# A nanobody against the strand and helix of a DUF4160 protein

The surface this nanobody covers has two parts: a strand near the target's N-terminus and a neighbouring stretch of helix near its C-terminus. The target is a DUF4160 domain-containing protein from Leptolyngbyaceae.

Target: MGNVLTADGFRFFMPSNDHEPNHVHVEKGEFATKIDISGDQAILMKGEESKRTAKDPKLRKKALRLANTYLQTLKEEWRLRQ

Starting nanobody: QVQLQESGGGLVQAGGSLRLSCAASGSTSIGLFSGWYRQAPGKLRELVAAIHRSGSTYYADSVKGRFTISRDNAKNTVYLQMNSLKAEDTAVYYCNALPRRSGNLQEYWGQGTQVTVSS

Computed backbone of the complex, before any changes:
């Protein structure tokens, strides 16, 4: 699992050998979640909204905004890592 | 160390044109993504235009048809051609880019350049 992007203190990284939809992990301090990047918008992976590490609403909103801003870039990085 | 330097801002009459440049140094390339943002006093910074290495572009609705983003990879430079300028385009314009550092993309920002459109 390698680091892909750092923006606004958030680290985005991608798993190796994953059976889930195309996604990226994101963290900042104790905040951590997985974001689905397979569609036209970046959204939380199923089940992430209820996880303790993903509950901070301000950090969640910022992480999703960054993922949507850089969605095409994240998709390209995903392809390069396959 | 990567540095982004904007140039081309200034004072211009409504209906006029400016061309902003954003040159990257200390990197082999500006990376996969480059964007122009603007921030007017009392407002949030907004993405105005972006260009991906593939050539894909994005424009905010308020600037479509008037602004054109382009990149010159040989010069590590991104341009924003701003035509038919309006008073509401007055703002500090910032460029950003995602150069690759140590295998990873890192977000970098320029210092900003003022664009002032007079009536």
């Amino acid at each position: 699992m390698g680091n892909v992007l750092t923006a606004d203190g958030f680290r985005f990284f991608m798993p190796s050998n994953d059976h889930e939809p195309n996604h990226v992990h994101v963290e900042k301090g104790e905040f951590a979640t997985k974001i689905d990047i397979s569609g036209d918008q970046a959204i939380l992976m199923k089940g992430e909204e209820s996880k303790r590490t993903a509950k901070d609403p301000k950090l969640r909103k910022k992480a999703l905004r960054l993922a949507n801003t850089y969605l095409q870039t994240l998709k390209e990085e995903w392809r390069l890592r396959q | 160390q990567v540095q982004l330097q904007e140039s081309g801002g200034g004072l211009v009459q409504a209906g006029g044109s400016l061309r902003l440049s954003c040159a990257a140094s200390g990197s082999t390339s500006i990376g996969l993504f480059s964007g122009w943002y603007r921030q007017a006093p009392g407002k949030l910074r907004e993405l105005v235009a972006a260009i991906h290495r593939s050539g894909s572009t994005y424009y905010a609705d308020s600037v479509k048809g008037r602004f054109t983003i382009s990149r010159d990879n040989a010069k590590n430079t991104v341009y924003l051609q701003m035509n038919s300028l309006k008073a509401e385009d007055t703002a500090v314009y910032y460029c950003n880019a995602l150069p690759r550092r140590s295998g990873n993309l890192q977000e970098y920002w320029g210092q900003g350049t003022q664009v002032t459109v007079s009536s």

Numbering is sequential along each chain, without an antibody scheme. All structures and binding changes here are computed predictions, not observations.

Initially, the binder's CDR3 runs along the target's strand and reaches across to Y70 and E77 on the helix, which CDR1 and CDR2 also touch. Each candidate is made from, and compared with, the working design, meaning the best so far.

## The three binding loops

Q: Would F33L, S56F, R100W and L105P together tighten or loosen the predicted grip?

A: Loosen it greatly, leaving no reliable pose. In the starting binder, F33 rests on the target's Y70, S56 hydrogen-bonds to Q72, R100 forms a salt bridge with E77, and L105 makes backbone hydrogen bonds with V4 and T6. Proline lacks a backbone NH and could disrupt that pairing, though any of the four mutations may contribute.

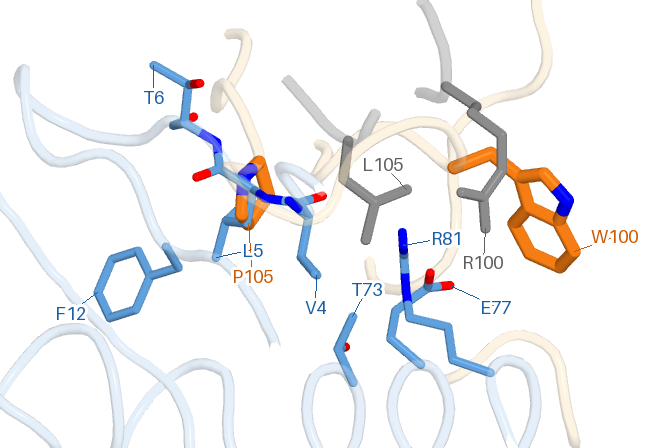
L105P and R100W overlaid on the earlier pose near target V4, T6 and E77, with old side chains gray, new ones orange and target residues blue. Dashes in these pictures mark polar contacts in a single prediction; the text counts only contacts that most of the models share.

Q: Is H52Q, in CDR2, neutral for predicted binding?

A: No, it's beneficial, and this becomes the working design. Histidine touches the target's Q72, T73 and E76, hydrogen-bonding to E76. Glutamine stays against Q72 and bonds to T73 instead, while the binder's L32 loses its packing on T73 and E76. The flexible amide may simply suit this polar patch better.

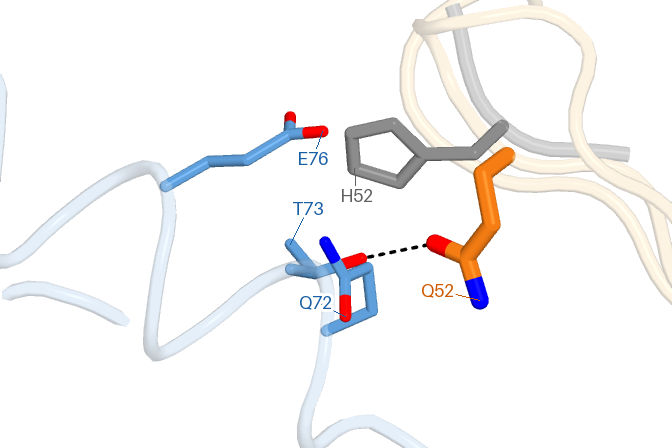
H52Q beside target Q72, T73 and E76.

## CDR3 between strand and helix

Q: Predicted weaker or stronger: the binder with E107D?

A: Much weaker, with no dependable pose. Glutamate pairs its backbone with the target's T6, lies against A7 and hydrogen-bonds to Y70. Aspartate keeps the charge but is one carbon shorter, so it probably cannot span strand and helix.

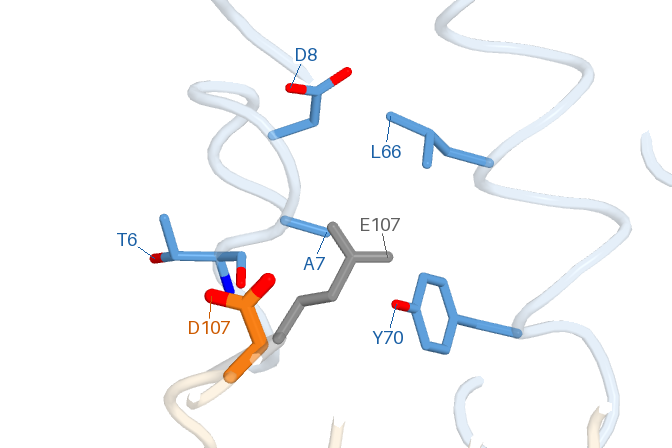
E107D near target T6, A7 and Y70.

Q: Is it true that L98V would leave predicted binding unaffected?

A: No, it drops sharply. Leucine touches both L5 on the target's strand and Y70 on its helix, while valine reaches only Y70. The shorter side chain likely leaves a hydrophobic gap.

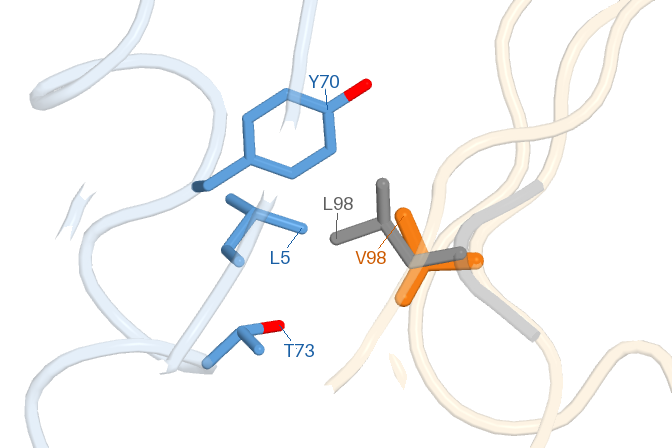
L98V with target L5, Y70 and T73.

Q: How does predicted affinity change with L98H?

A: It falls steeply, and the model cannot place the binder with confidence. A flat, polar ring seems a poor substitute for leucine against the target's L5 and Y70.

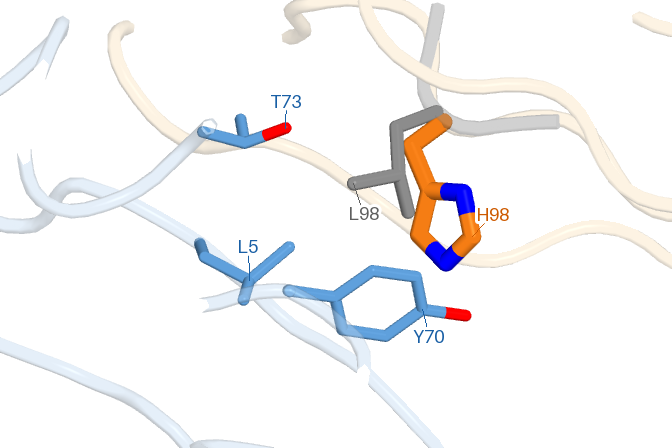
L98H overlaid on the earlier pose, near target L5 and Y70.

## CDR1 and CDR3 across the site

Q: Where does the combination of L32M, G103I, L105A and Q106T belong: predicted stronger, weaker or unchanged?

A: Far weaker, without a trustworthy pose. The binder's L32, G103 and Q106 only graze the target, whereas L105 lies against its L5 and E77. Trimming that leucine is a plausible cause, but so is restricting the loop by replacing glycine.

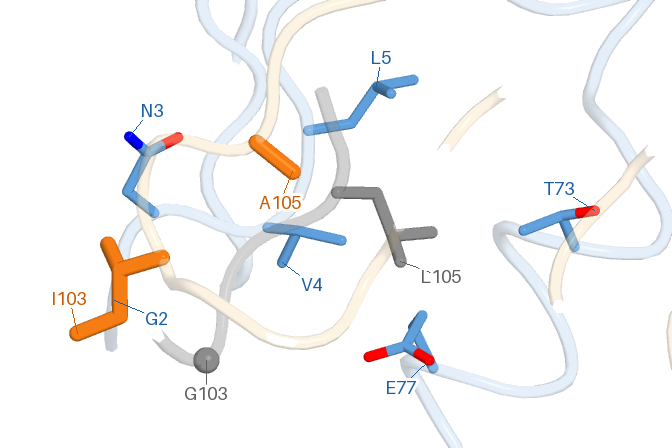
L105A and G103I overlaid on the earlier pose, near target N3, V4, L5 and E77.

Q: Would F33A with N96G tighten or loosen the modelled grip?

A: Loosen it severely, and no convincing pose emerges. Both binder positions engage the target's Y70, F33 by packing and N96 by a hydrogen bond. Stripping them back presumably leaves that tyrosine poorly held, though their shares cannot be separated.

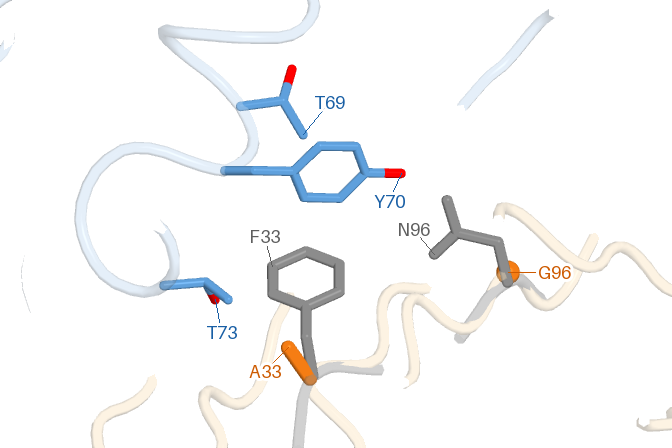
F33A and N96G overlaid on the earlier pose, near target T69 and Y70.

Q: Is G31A with N104V a neutral change in the model?

A: No, it's highly beneficial, and both mutations enter the working design. Binder position 31 makes no lasting contact before or after. At 104, asparagine touches only the target's N3, while valine covers N3, V4 and L5. Hydrophobic and well suited to strands, valine is the likelier contributor, although it is never tested alone.

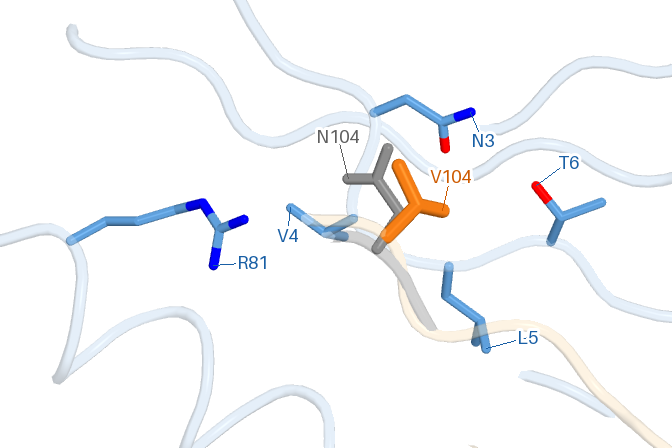
N104V along target N3, V4 and L5.

Q: Predicted weaker or stronger: the binder with L32H, R53K, P99Y and Q106H?

A: Stronger, so all four carry forward. The binder's H32 now brushes the target's T73 and E77, and F33 gains contact with T69. However, K53 gives up arginine's salt bridge to E76, position 99 still has no steady contact, and 106 still only skims T6. These contacts do not clearly explain the gain.

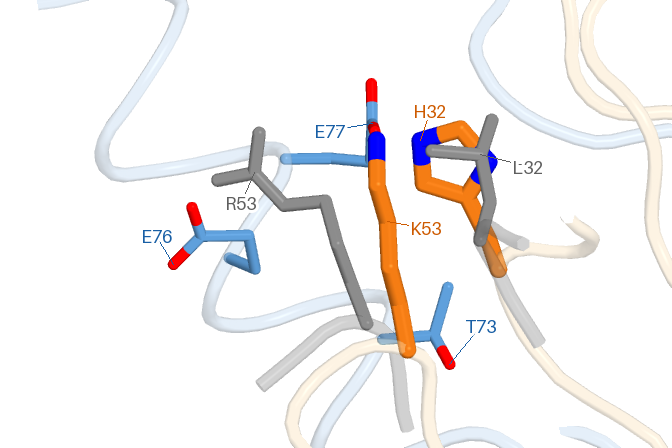
R53K and L32H near target T73, E76 and E77.

## CDR3 along the strand and around Y70

Q: Is it true that L98I with E107V would leave predicted binding unaffected?

A: No, it drops heavily. I98 touches the target's T73 instead of L5 and Y70. V107 rests on Y70 but loses glutamate's hydrogen bonds to T6, Y70 and the D8 backbone. The pose shifts, bringing the binder's framework residues Y37 and L47 onto the helix while F33 loses its hold. Those new contacts apparently cannot compensate.

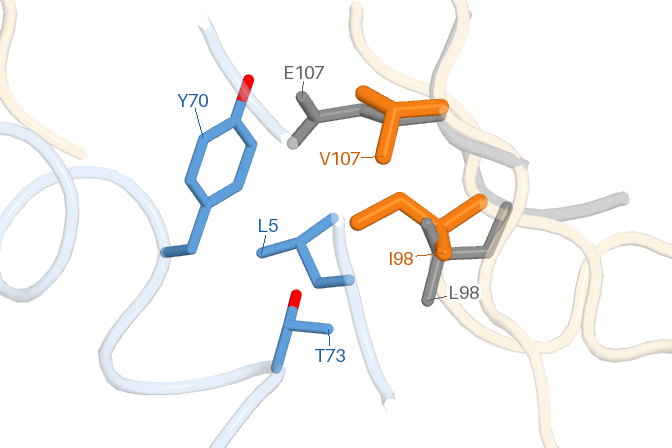
E107V and L98I near target L5, Y70 and T73, with the old binder overlaid on the new pose.

Q: What does H106N do to predicted affinity?

A: It holds about steady, and the working design keeps histidine. Either residue only skims the target's T6, which suggests that little depends on this side chain.

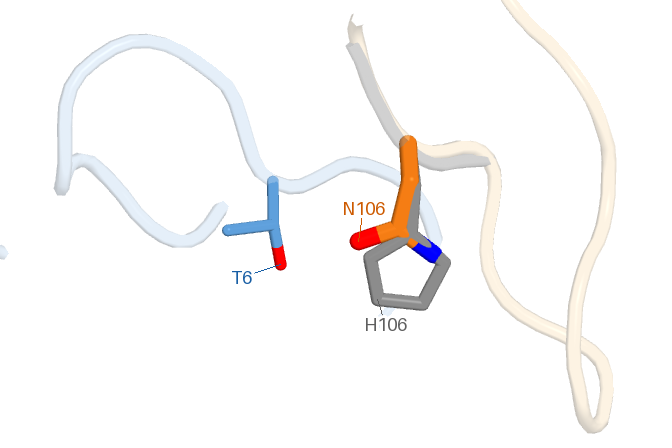
H106N beside target T6.

Q: Which bin does the model give L105I: stronger, weaker or no change?

A: Essentially no change, so leucine stays. Isoleucine preserves the backbone bonds to the target's V4 and T6 and the packing on L5 and E77, as might be expected of an equally large hydrophobe. At the target's T73, the binder gains contact from L98 and loses the Q52 hydrogen bond.

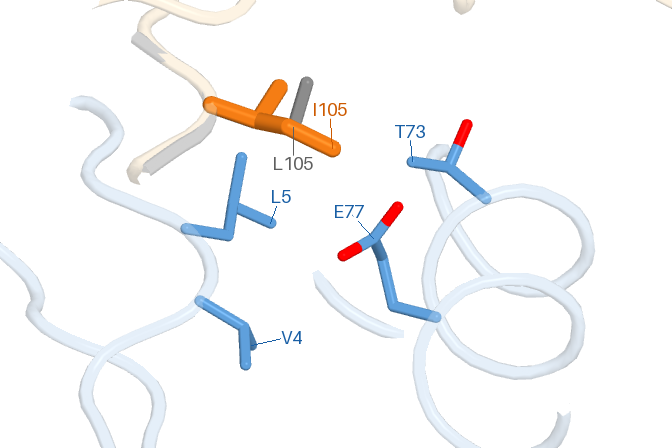
L105I with target V4, L5, T73 and E77.

## The surface around L5 and Y70

Q: Would F33M, Q52K, L98S and L105S tighten or loosen the predicted grip?

A: Loosen it drastically, with no credible pose. Small polar serines replace both leucines covering the target's L5, which probably costs hydrophobic burial. The binder's aromatic ring against Y70 and its amide bonded to T73 go too, so the cause cannot be isolated.

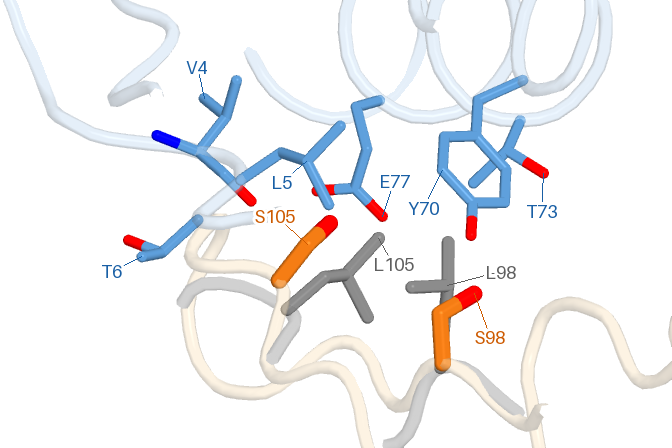
L105S and L98S overlaid on the earlier pose, near target L5, Y70 and E77.

Q: Is L98S with E107F neutral for computed binding?

A: No, it's very detrimental. S98 makes no lasting contact, and F107 settles against the target's L5, Y70 and T73, near where leucine sat. Glutamate's hydrogen bonds vanish, and the pose again shifts to put the binder's Y37 and L47 on the helix. Hydrophobic bulk seems unable to replace the link to the strand.

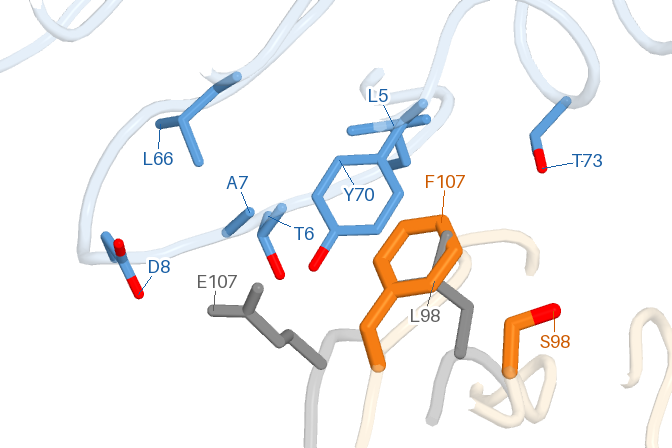
E107F and L98S among target L5, T6, Y70 and T73.

Q: Predicted weaker or stronger: the binder with L98M, R100G, V104T and L105I?

A: Much weaker, although most contacts survive. M98 still touches the target's L5 and Y70, T104 adds a hydrogen bond to the N3 backbone, and I105 is about neutral alone. G100 loses the salt bridge to E77, making it a leading suspect, but poorer packing at 98 or 104 could also matter.

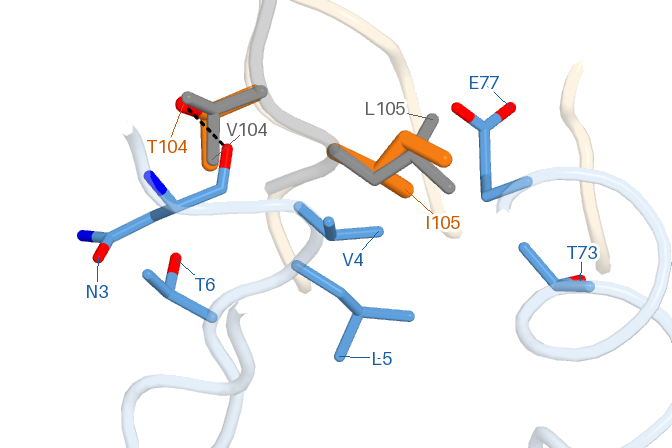
L105I and V104T along target N3, V4, L5 and T6.

Q: Is it true that L98Y with V104F would leave predicted binding unaffected?

A: No, it plunges, and the pose becomes uncertain. Both original binder residues lie against the target's L5, where the larger aromatic rings may not fit.

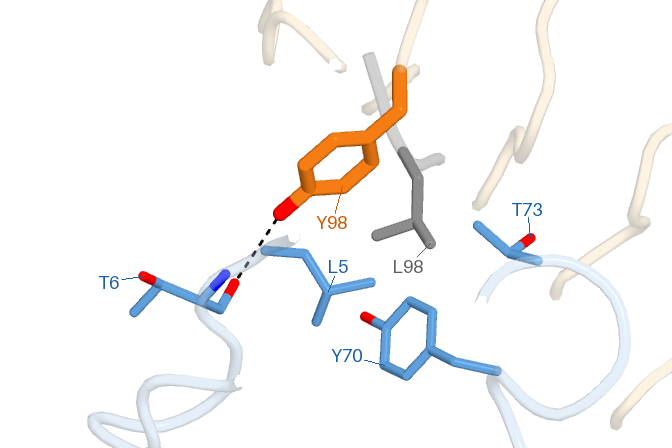
L98Y overlaid on the earlier pose, near target L5, Y70 and T73.

## The whole interface

The best design carries G31A, L32H, H52Q, R53K, P99Y, N104V and Q106H. It is predicted to bind far better than the starting nanobody, with a confidently modelled interface.

Final nanobody: QVQLQESGGGLVQAGGSLRLSCAASGSTSIAHFSGWYRQAPGKLRELVAAIQKSGSTYYADSVKGRFTISRDNAKNTVYLQMNSLKAEDTAVYYCNALYRRSGVLHEYWGQGTQVTVSS

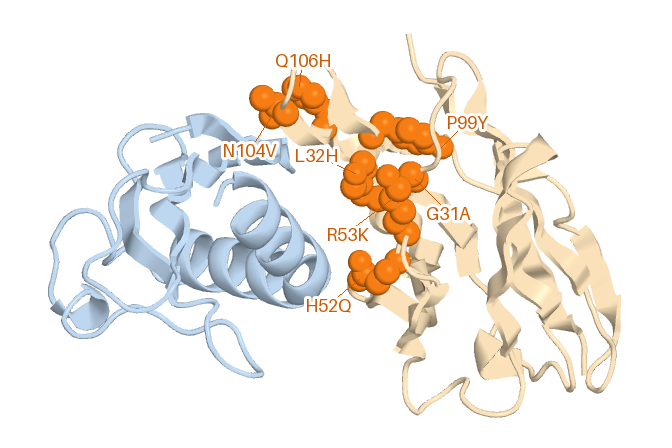
The final complex, with the target pale blue, the binder pale orange and side chains that differ from the start as orange spheres.

The predictions favor a CDR3 that pairs its backbone with the target's V4 and T6 and covers L5 with aliphatic side chains. On the binder, that means leucine at 98, valine at 104, and leucine or isoleucine at 105. Position 106 tolerates either histidine or asparagine.

Around the target's Y70, they favor the binder's F33 for packing, N96 for hydrogen bonding and a full-length glutamate at 107. Further along the helix, glutamine at 52 suits T73 and arginine at 100 pairs with E77. The evidence for 33, 96, 100 and 104 comes only from combined mutations.

The changes to avoid are shortening E107 or putting valine or histidine at 98, each a large predicted loss on its own. Every other replacement at those two positions also appears in a much weaker candidate, as do proline, alanine and serine at 105.